# Side-chain requirements of an antibody interface with the S23 ribosomal protein

The site considered here, on the S23 ribosomal protein of *Tannerella serpentiformis*, posed a problem of mixed chemistry. Its largely helical surface interleaved tyrosines and aliphatic side chains with glutamates and arginines, so a binder had to cover nonpolar patches without stranding the charges between them.

Target sequence: MAGKSFRELIVWERAMQLAVYAYRLTLLLPREEKFAIGDQMRRSAVSIPSNIAEGNARGPKEMVHFLQYAQGSRVELETQVEICYRVGYITEAHLRQHIELSTEVGRMISSMIKTLSKYY

Starting antibody Fv: VH: EVQLVQSGAEVKKPGASVKVSCKASGYTFTDDDIHWVRQAPGQGLEWIGYILTDVEFPTYRRKFQGRVTMTADTSTSTVYMELSSLRSEDTAVYYCARLTYGRGRSKPFDYWGQGTLVTVSS VL: DVQVTQSPSSLSASVGDRVTITCRSSQSFTYPSLGSTQSWYLHKPGKAPQLLIYETSKRASGVPDRFSGSGSGTDFTLTISSLQPEDFATYYCQQTYYSRATFGQGTKVEIK

Modelled complex:
Amino acid sequence: MAGKSFRELIVWERAMQLAVYAYRLTLLLPREEKFAIGDQMRRSAVSIPSNIAEGNARGPKEMVHFLQYAQGSRVELETQVEICYRVGYITEAHLRQHIELSTEVGRMISSMIKTLSKYY
Amino acid sequence: EVQLVQSGAEVKKPGASVKVSCKASGYTFTDDDIHWVRQAPGQGLEWIGYILTDVEFPTYRRKFQGRVTMTADTSTSTVYMELSSLRSEDTAVYYCARLTYGRGRSKPFDYWGQGTLVTVSS
Amino acid sequence: DVQVTQSPSSLSASVGDRVTITCRSSQSFTYPSLGSTQSWYLHKPGKAPQLLIYETSKRASGVPDRFSGSGSGTDFTLTISSLQPEDFATYYCQQTYYSRATFGQGTKVEIK
Repeated sequence: MAGKSFRELIVWERAMQLAVYAYRLTLLLPREEKFAIGDQMRRSAVSIPSNIAEGNARGPKEMVHFLQYAQGSRVELETQVEICYRVGYITEAHLRQHIELSTEVGRMISSMIKTLSKYY
Repeated sequence: EVQLVQSGAEVKKPGASVKVSCKASGYTFTDDDIHWVRQAPGQGLEWIGYILTDVEFPTYRRKFQGRVTMTADTSTSTVYMELSSLRSEDTAVYYCARLTYGRGRSKPFDYWGQGTLVTVSS
Repeated sequence: DVQVTQSPSSLSASVGDRVTITCRSSQSFTYPSLGSTQSWYLHKPGKAPQLLIYETSKRASGVPDRFSGSGSGTDFTLTISSLQPEDFATYYCQQTYYSRATFGQGTKVEIK
């Protein structure tokens, strides 16, 4: 626990994968969305691993707060990706892959919040 | 017509790597995903993973994580699967298969490659 | 990973028999906009697998009416109403969870 890098957190690595995938999805968007939903998706995507890393750096008492922000950004991104699917910018295959990555991160965040809330 | 044509049979020693190709034709390569499935002698079908060809994003079954790499080359409409650190139990016929996520519904594995026999023996 | 179990593992039958194969998965995937992801395949030695049933009950192109699929959630059934000589093969249940595919262990249908 003490002295561990955030890079050793499995949830951080999975959140990085989720963010990289979301960035690749934004490349499929039409030109007019580059500075609209594309910008929003990139911000939401970056926020997930960033809040995990920041919570880890600040310590266990602060970690729950930052995990809650990461969870909020995760569902915001998932909403944005589903909008892209419903308007036809991306395919069902793209959505399925996103949901898998997002759900895994969400479960890890929820588990960590539960564990940390018992002790802090 | 849709075709998936795979590279030919391979014989490898334990510890080596093998790279199997799957060339697609008869459809827009980036519209569908390519999955890899194998069957060892006397065994059932085993899913290995898949690649989203347009974003070149692979997903692997956990059992193969760290040993398998999938790539796509859109200029040649070809997917590659490389399996490293080969063991005798990796002896199998390896298939590529198309999974269609068309508008509304998926039609899983409607087209398969002919299969590639990979034999791992000392 | 999702586990998919078929029953029986093998059976012997005669031409004209009704055959029923069952399939259970440890999880189901339902996302509101996506629908069912369960399929059945036929596999003969030396040939690539052939899609029979997709989306639980839809027959693939060229598949005879004697093949039918049903089920929901985690429980699914393939029925062959009147077995023909070309139907002696191994049958696989397949479940998709997200985009991951899992095959059952197979059911070998043999001539009596």

All structures and binding outcomes were computed, and no measured affinity supported them. Residues were numbered sequentially along each chain; antibody residues are marked heavy or light, and all others belong to the target. In each round, a script mutated the best design so far, termed the reference.

## 1. Heavy position 52

Valine in place of heavy Leu52 was expected to reduce affinity sharply. The leucine, in CDR-H2, had rested against Tyr21, Ala93 and Gln97, whereas the variant could not be placed reliably on the target. Valine was probably too short to fill this space.

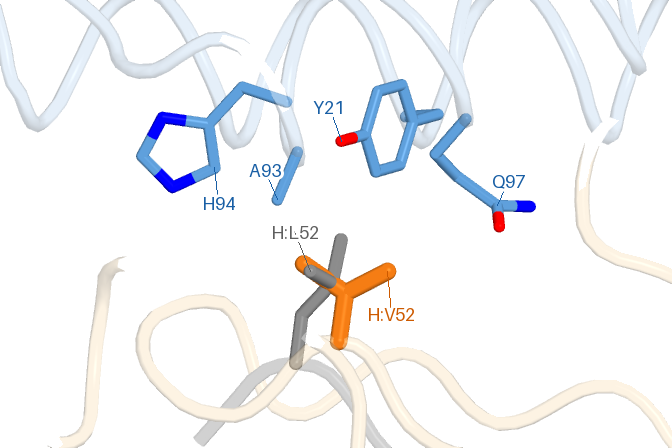
Valine (orange) in place of heavy Leu52 (gray), with target Tyr21, Ala93, His94 and Gln97 in blue. Throughout, dashed lines are the polar contacts of just the one model drawn; the text goes by what most predictions agree on, which may be fewer bonds.

## 2. Light position 34

With tyrosine in place of light Leu34, affinity was expected to fall. This CDR-L1 leucine had lain against Tyr85, Glu92 and Arg96, but tyrosine only grazed Glu92. Packing was also lost between heavy Val55 and Arg24, light Phe29 and Arg96, and light Tyr31 and Glu82, suggesting that the larger ring disturbed the wider fit.

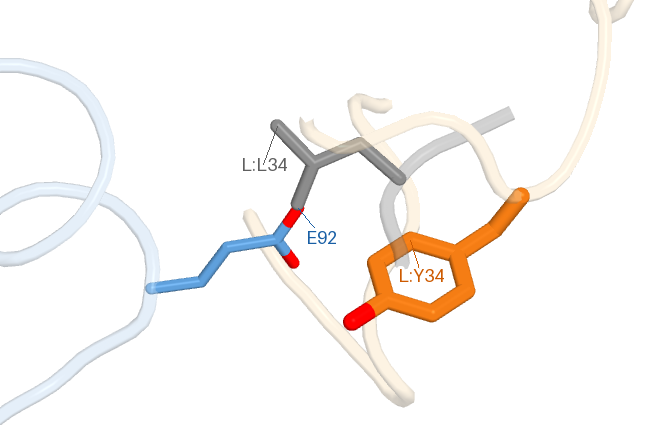
Tyrosine in place of light Leu34 near target Glu92, with the earlier binder superimposed on the variant's pose.

## 3. Light position 35

Proline in place of light Gly35 was expected to enhance affinity, and the variant became the reference. Where glycine had only brushed Arg96, proline hydrogen-bonded to it through the backbone and packed against Glu92. Light Phe29 moved from Arg96 to Ile99, and light Ser99 met Arg96. Because proline restricts backbone rotation, it may have steadied CDR-L1 as well as adding surface.

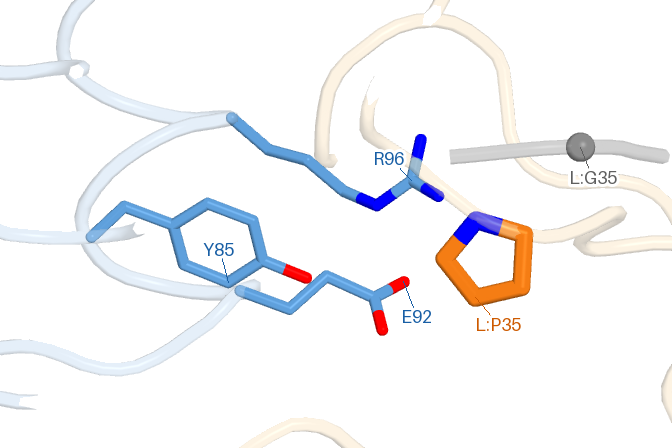
Proline in place of light Gly35, with target Tyr85, Glu92 and Arg96.

## 4. Light position 34

Tyrosine in place of light Leu34, now beside the proline, was expected to reduce affinity greatly. The ring kept leucine's contacts with Tyr85 and Leu95 but not those with Glu92 and Arg96. Although light Phe29 regained Arg96, light Pro35 lost its new interactions and light Ser33 its hydrogen bond to Glu82. In both backgrounds, tyrosine seemed too bulky.

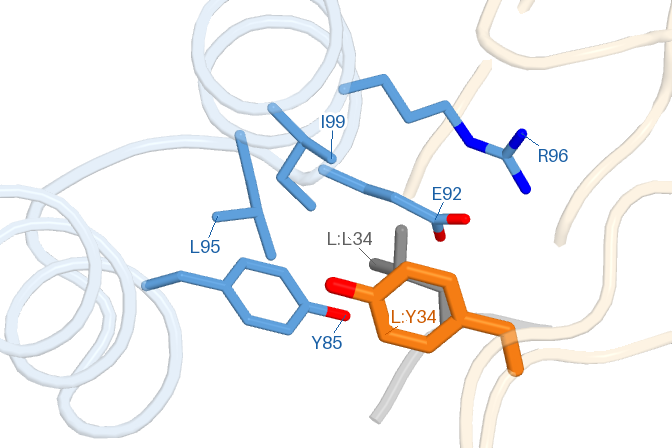
Tyrosine in place of light Leu34, with target Tyr85, Glu92, Leu95, Arg96 and Ile99.

## 5. Heavy position 104

Asparagine in place of heavy Gly104 was expected to leave affinity essentially unchanged, and the reference stood. Glycine had only skimmed Tyr85, and asparagine found no lasting partner, as would suit a peripheral CDR-H3 position. A new contact between heavy Phe57 and Gln17 brought no evident benefit.

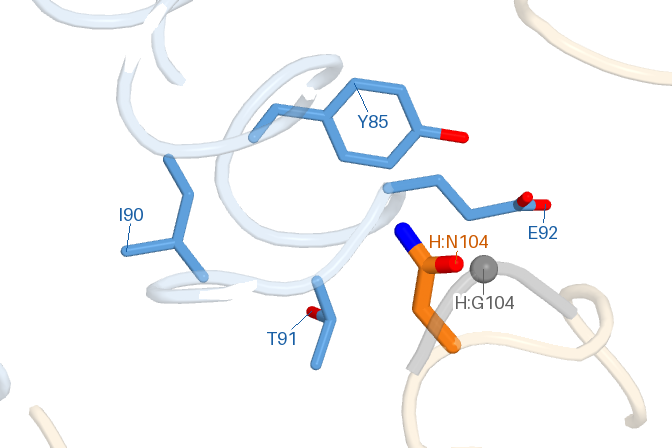
Asparagine in place of heavy Gly104, with target Tyr85, Ile90, Thr91 and Glu92.

## 6. Light position 31

Asparagine in place of light Tyr31 was expected to reduce affinity. Tyrosine had hydrogen-bonded to Glu82 while lying against both Glu82 and Ile99; asparagine scarcely reached Ile99. A new hydrogen bond from light Ser33 to Arg86 apparently did not compensate for the missing ring and hydroxyl.

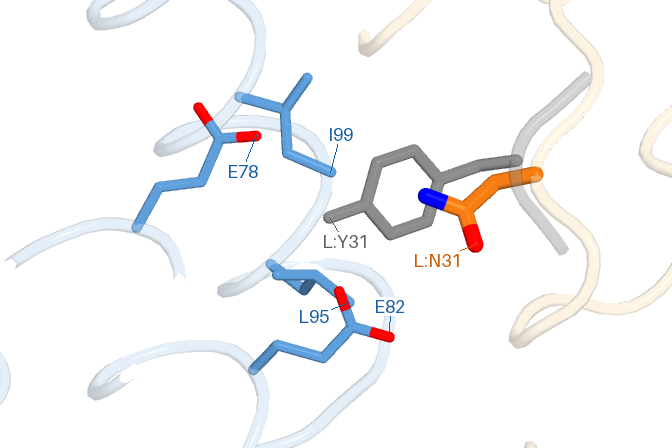
Asparagine in place of light Tyr31, with target Glu78, Glu82, Leu95 and Ile99.

## 7. Heavy position 59

For glycine in place of heavy Thr59, a large reduction in affinity was expected. Threonine had hydrogen-bonded to Gln97, and without it no dependable binding arrangement emerged. Both the missing hydroxyl and greater backbone freedom could have contributed.

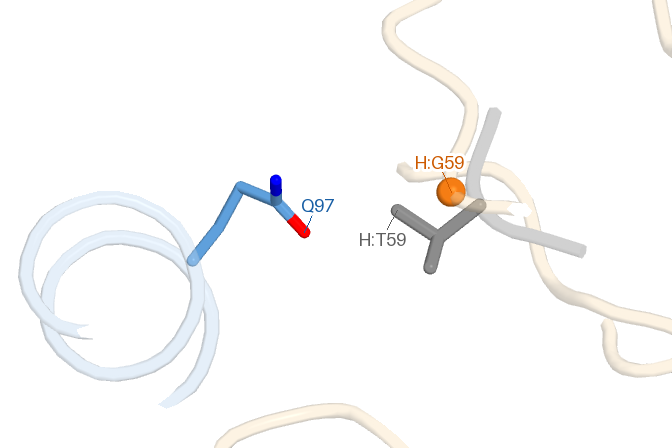
Glycine in place of heavy Thr59, with target Gln97.

## 8. Heavy position 57

Tryptophan in place of heavy Phe57 was expected to enhance affinity, and it joined light Pro35 in the reference. The indole preserved phenylalanine's packing against Tyr21, Gln97 and Leu101 and extended to Val20 and Arg24. Its broader face probably covered more of the nonpolar surface of these helices.

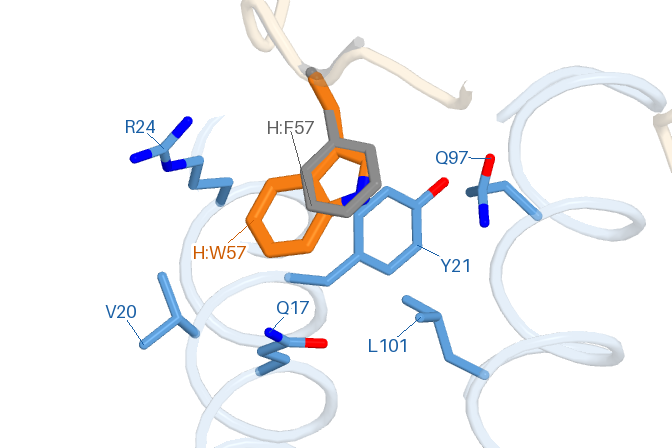
Tryptophan in place of heavy Phe57, with target Gln17, Val20, Tyr21, Arg24, Gln97 and Leu101.

## 9. Light position 37

With alanine in place of light Thr37, affinity was expected to drop steeply. Threonine had made only marginal contact with Glu92 and Arg96, yet the variant's placement became uncertain. Those contacts did not explain the result; threonine may instead have supported the shape of CDR-L1.

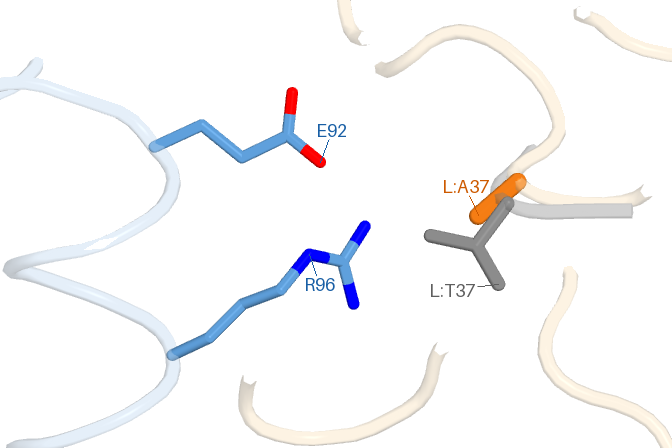
Alanine in place of light Thr37, superimposed on the reference pose, with target Glu92 and Arg96.

## 10. Heavy position 103

Tyrosine in place of heavy Arg103 was expected to reduce affinity severely. The variant yielded no convincing complex, although arginine had held no persistent contact with the target. Direct interactions therefore offered no explanation.

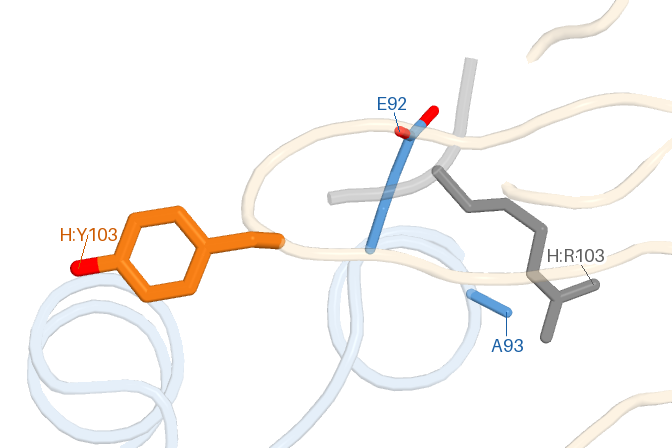
Tyrosine in place of heavy Arg103, superimposed on the reference pose, with target Glu92 and Ala93.

## 11. Heavy position 57

Lysine in place of heavy Trp57 brought a large expected reduction in affinity. Tryptophan had covered Val20, Tyr21, Arg24, Gln97 and Leu101, whereas lysine left the binding geometry unresolved. A slender cation probably replaced the aromatic face poorly and may have been repelled by Arg24.

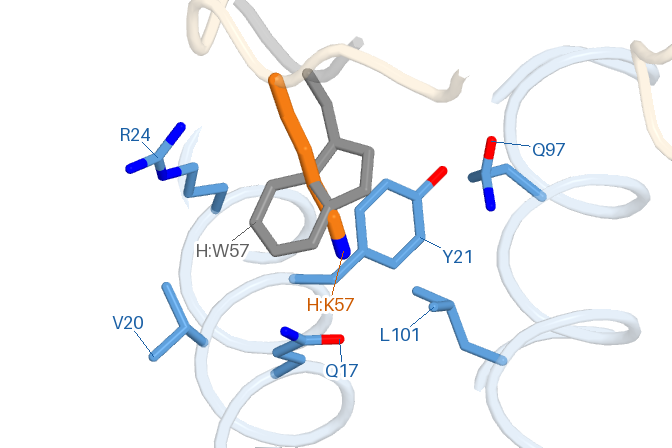
Lysine in place of heavy Trp57, superimposed on the reference pose, with target Val20, Tyr21, Arg24, Gln97 and Leu101.

## 12. Light position 98

Asparagine in place of light Tyr98 was expected to reduce affinity. This CDR-L3 residue still met Ile99 and Glu100 and gained a backbone hydrogen bond to Arg96, but it no longer reached Thr103, and light Phe29 parted from Ile99. The ring's coverage seemed worth more than the added bond.

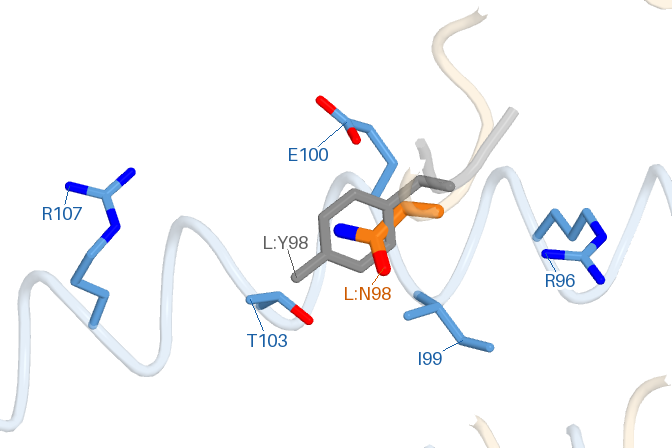
Asparagine in place of light Tyr98, with target Arg96, Ile99, Glu100, Thr103 and Arg107.

## 13. Heavy position 101

Arginine in place of heavy Tyr101 made little difference to expected affinity and was not carried forward. A glancing contact with Glu92 gave way to packing against Thr91, and light Ser99 gained a backbone hydrogen bond to Glu100. The cost of ordering a flexible side chain may have offset these gains.

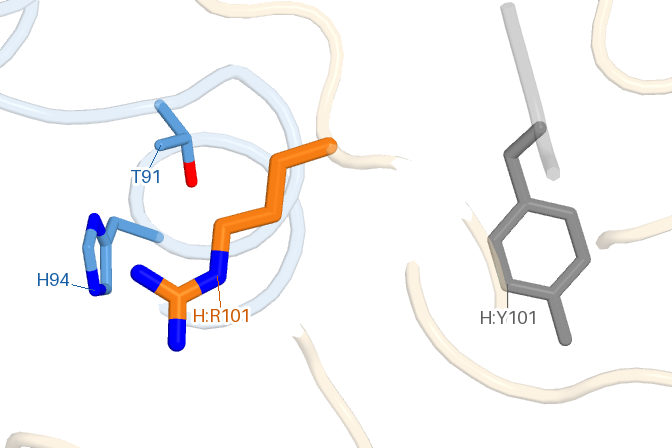
Arginine in place of heavy Tyr101 near target Thr91 and His94, with the earlier binder superimposed on the variant's pose.

## 14. Light position 33

Arginine in place of light Ser33 was expected to reduce affinity markedly. Serine had hydrogen-bonded to Glu82, and the variant had no well-defined position on the target. Although arginine can pair with glutamate, it probably lacked room here.

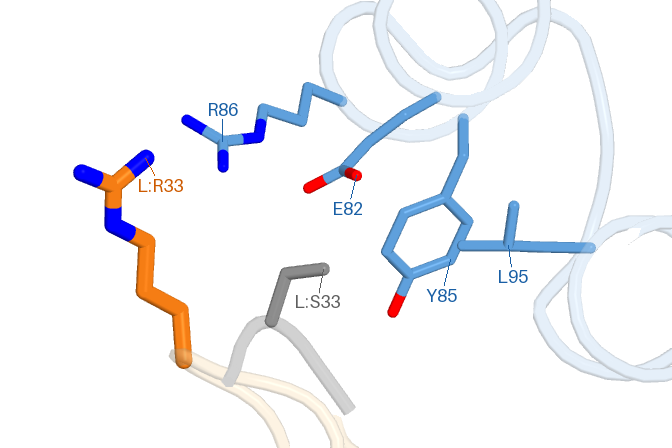
Arginine in place of light Ser33, superimposed on the reference pose, with target Glu82, Tyr85, Arg86 and Leu95.

## 15. Heavy position 52

With isoleucine in place of heavy Leu52, a steep loss of affinity was expected. Contacts with Ala93 and Gln97 survived, and heavy Tyr101 gained one with Ala93, but leucine's packing against Tyr21 and His94 disappeared. Isoleucine matches leucine in size but, like valine, branches at the β-carbon, which suggested that shape mattered here.

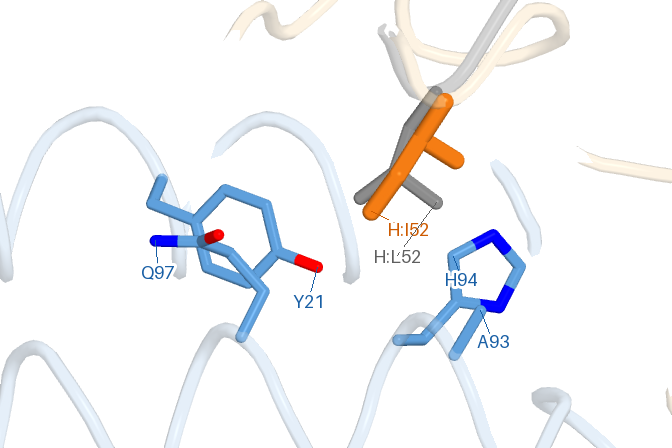
Isoleucine in place of heavy Leu52, with target Tyr21, Ala93, His94 and Gln97.

## 16. Light position 29

Isoleucine in place of light Phe29 was expected to reduce affinity. Phenylalanine had leaned on Ile99, while isoleucine made no sustained contact, and light Tyr31 lost its hydrogen bond and packing with Glu82. The ring may therefore also have helped position the loop.

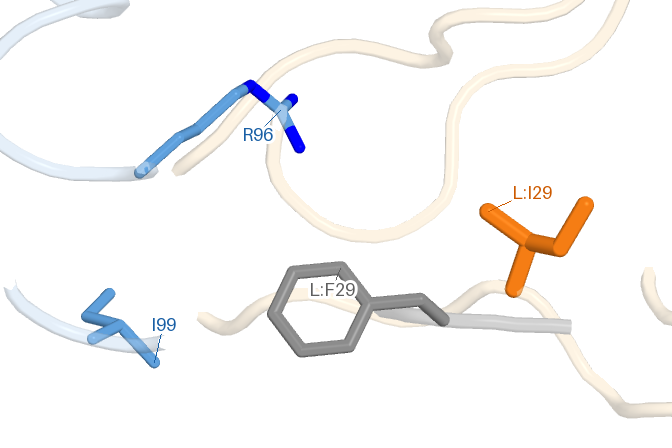
Isoleucine in place of light Phe29, with target Arg96 and Ile99.

## 17. Heavy position 103

Aspartate in place of heavy Arg103 was expected to reduce affinity greatly. As with tyrosine, no reliable complex emerged, and arginine had no stable target contact to explain the loss. It may have shaped CDR-H3 or supplied favorable charge near Glu92.

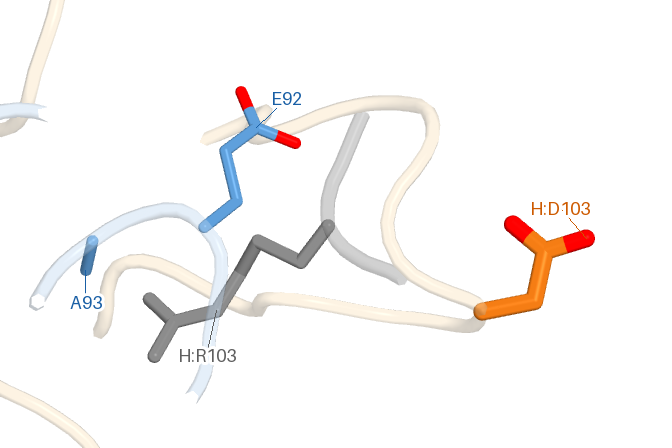
Aspartate in place of heavy Arg103, superimposed on the reference pose, with target Glu92 and Ala93.

## The resulting design and the preferences of the site

The best design, from round 8, combined proline in place of light Gly35 with tryptophan in place of heavy Phe57. Together, these mutations were expected to enhance affinity greatly over the starting antibody, and the interface was modelled with confidence.

Final sequence: VH: EVQLVQSGAEVKKPGASVKVSCKASGYTFTDDDIHWVRQAPGQGLEWIGYILTDVEWPTYRRKFQGRVTMTADTSTSTVYMELSSLRSEDTAVYYCARLTYGRGRSKPFDYWGQGTLVTVSS VL: DVQVTQSPSSLSASVGDRVTITCRSSQSFTYPSLPSTQSWYLHKPGKAPQLLIYETSKRASGVPDRFSGSGSGTDFTLTISSLQPEDFATYYCQQTYYSRATFGQGTKVEIK

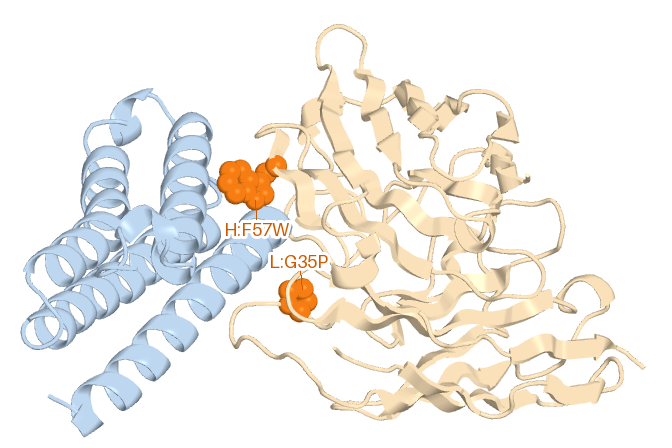
The final complex, with the target pale blue, the binder pale orange, and the side chains of light Pro35 and heavy Trp57 as orange spheres.

On the heavy chain, the predictions favored a broad aromatic residue at position 57 over the patch around Tyr21, leucine at 52 against Tyr21, Ala93 and His94, and threonine at 59 bonded to Gln97. On the light chain, they favored aromatic residues at 29, 31 and 98 around Ile99, hydroxyl-bearing side chains at 31 and 33 for Glu82, and leucine and proline at 34 and 35 against Glu92 and Arg96. Light Arg100 formed a modelled salt bridge with Glu100 but was never varied, while heavy positions 101 and 104 each tolerated the one mutation tried.

The predictions argued against β-branching at heavy 52, lysine at heavy 57, glycine at heavy 59, added bulk at light 33 or 34, and removal of the light-chain rings around Ile99. They also favored preserving light Thr37 and heavy Arg103, even though these residues made little or no direct contact with the target.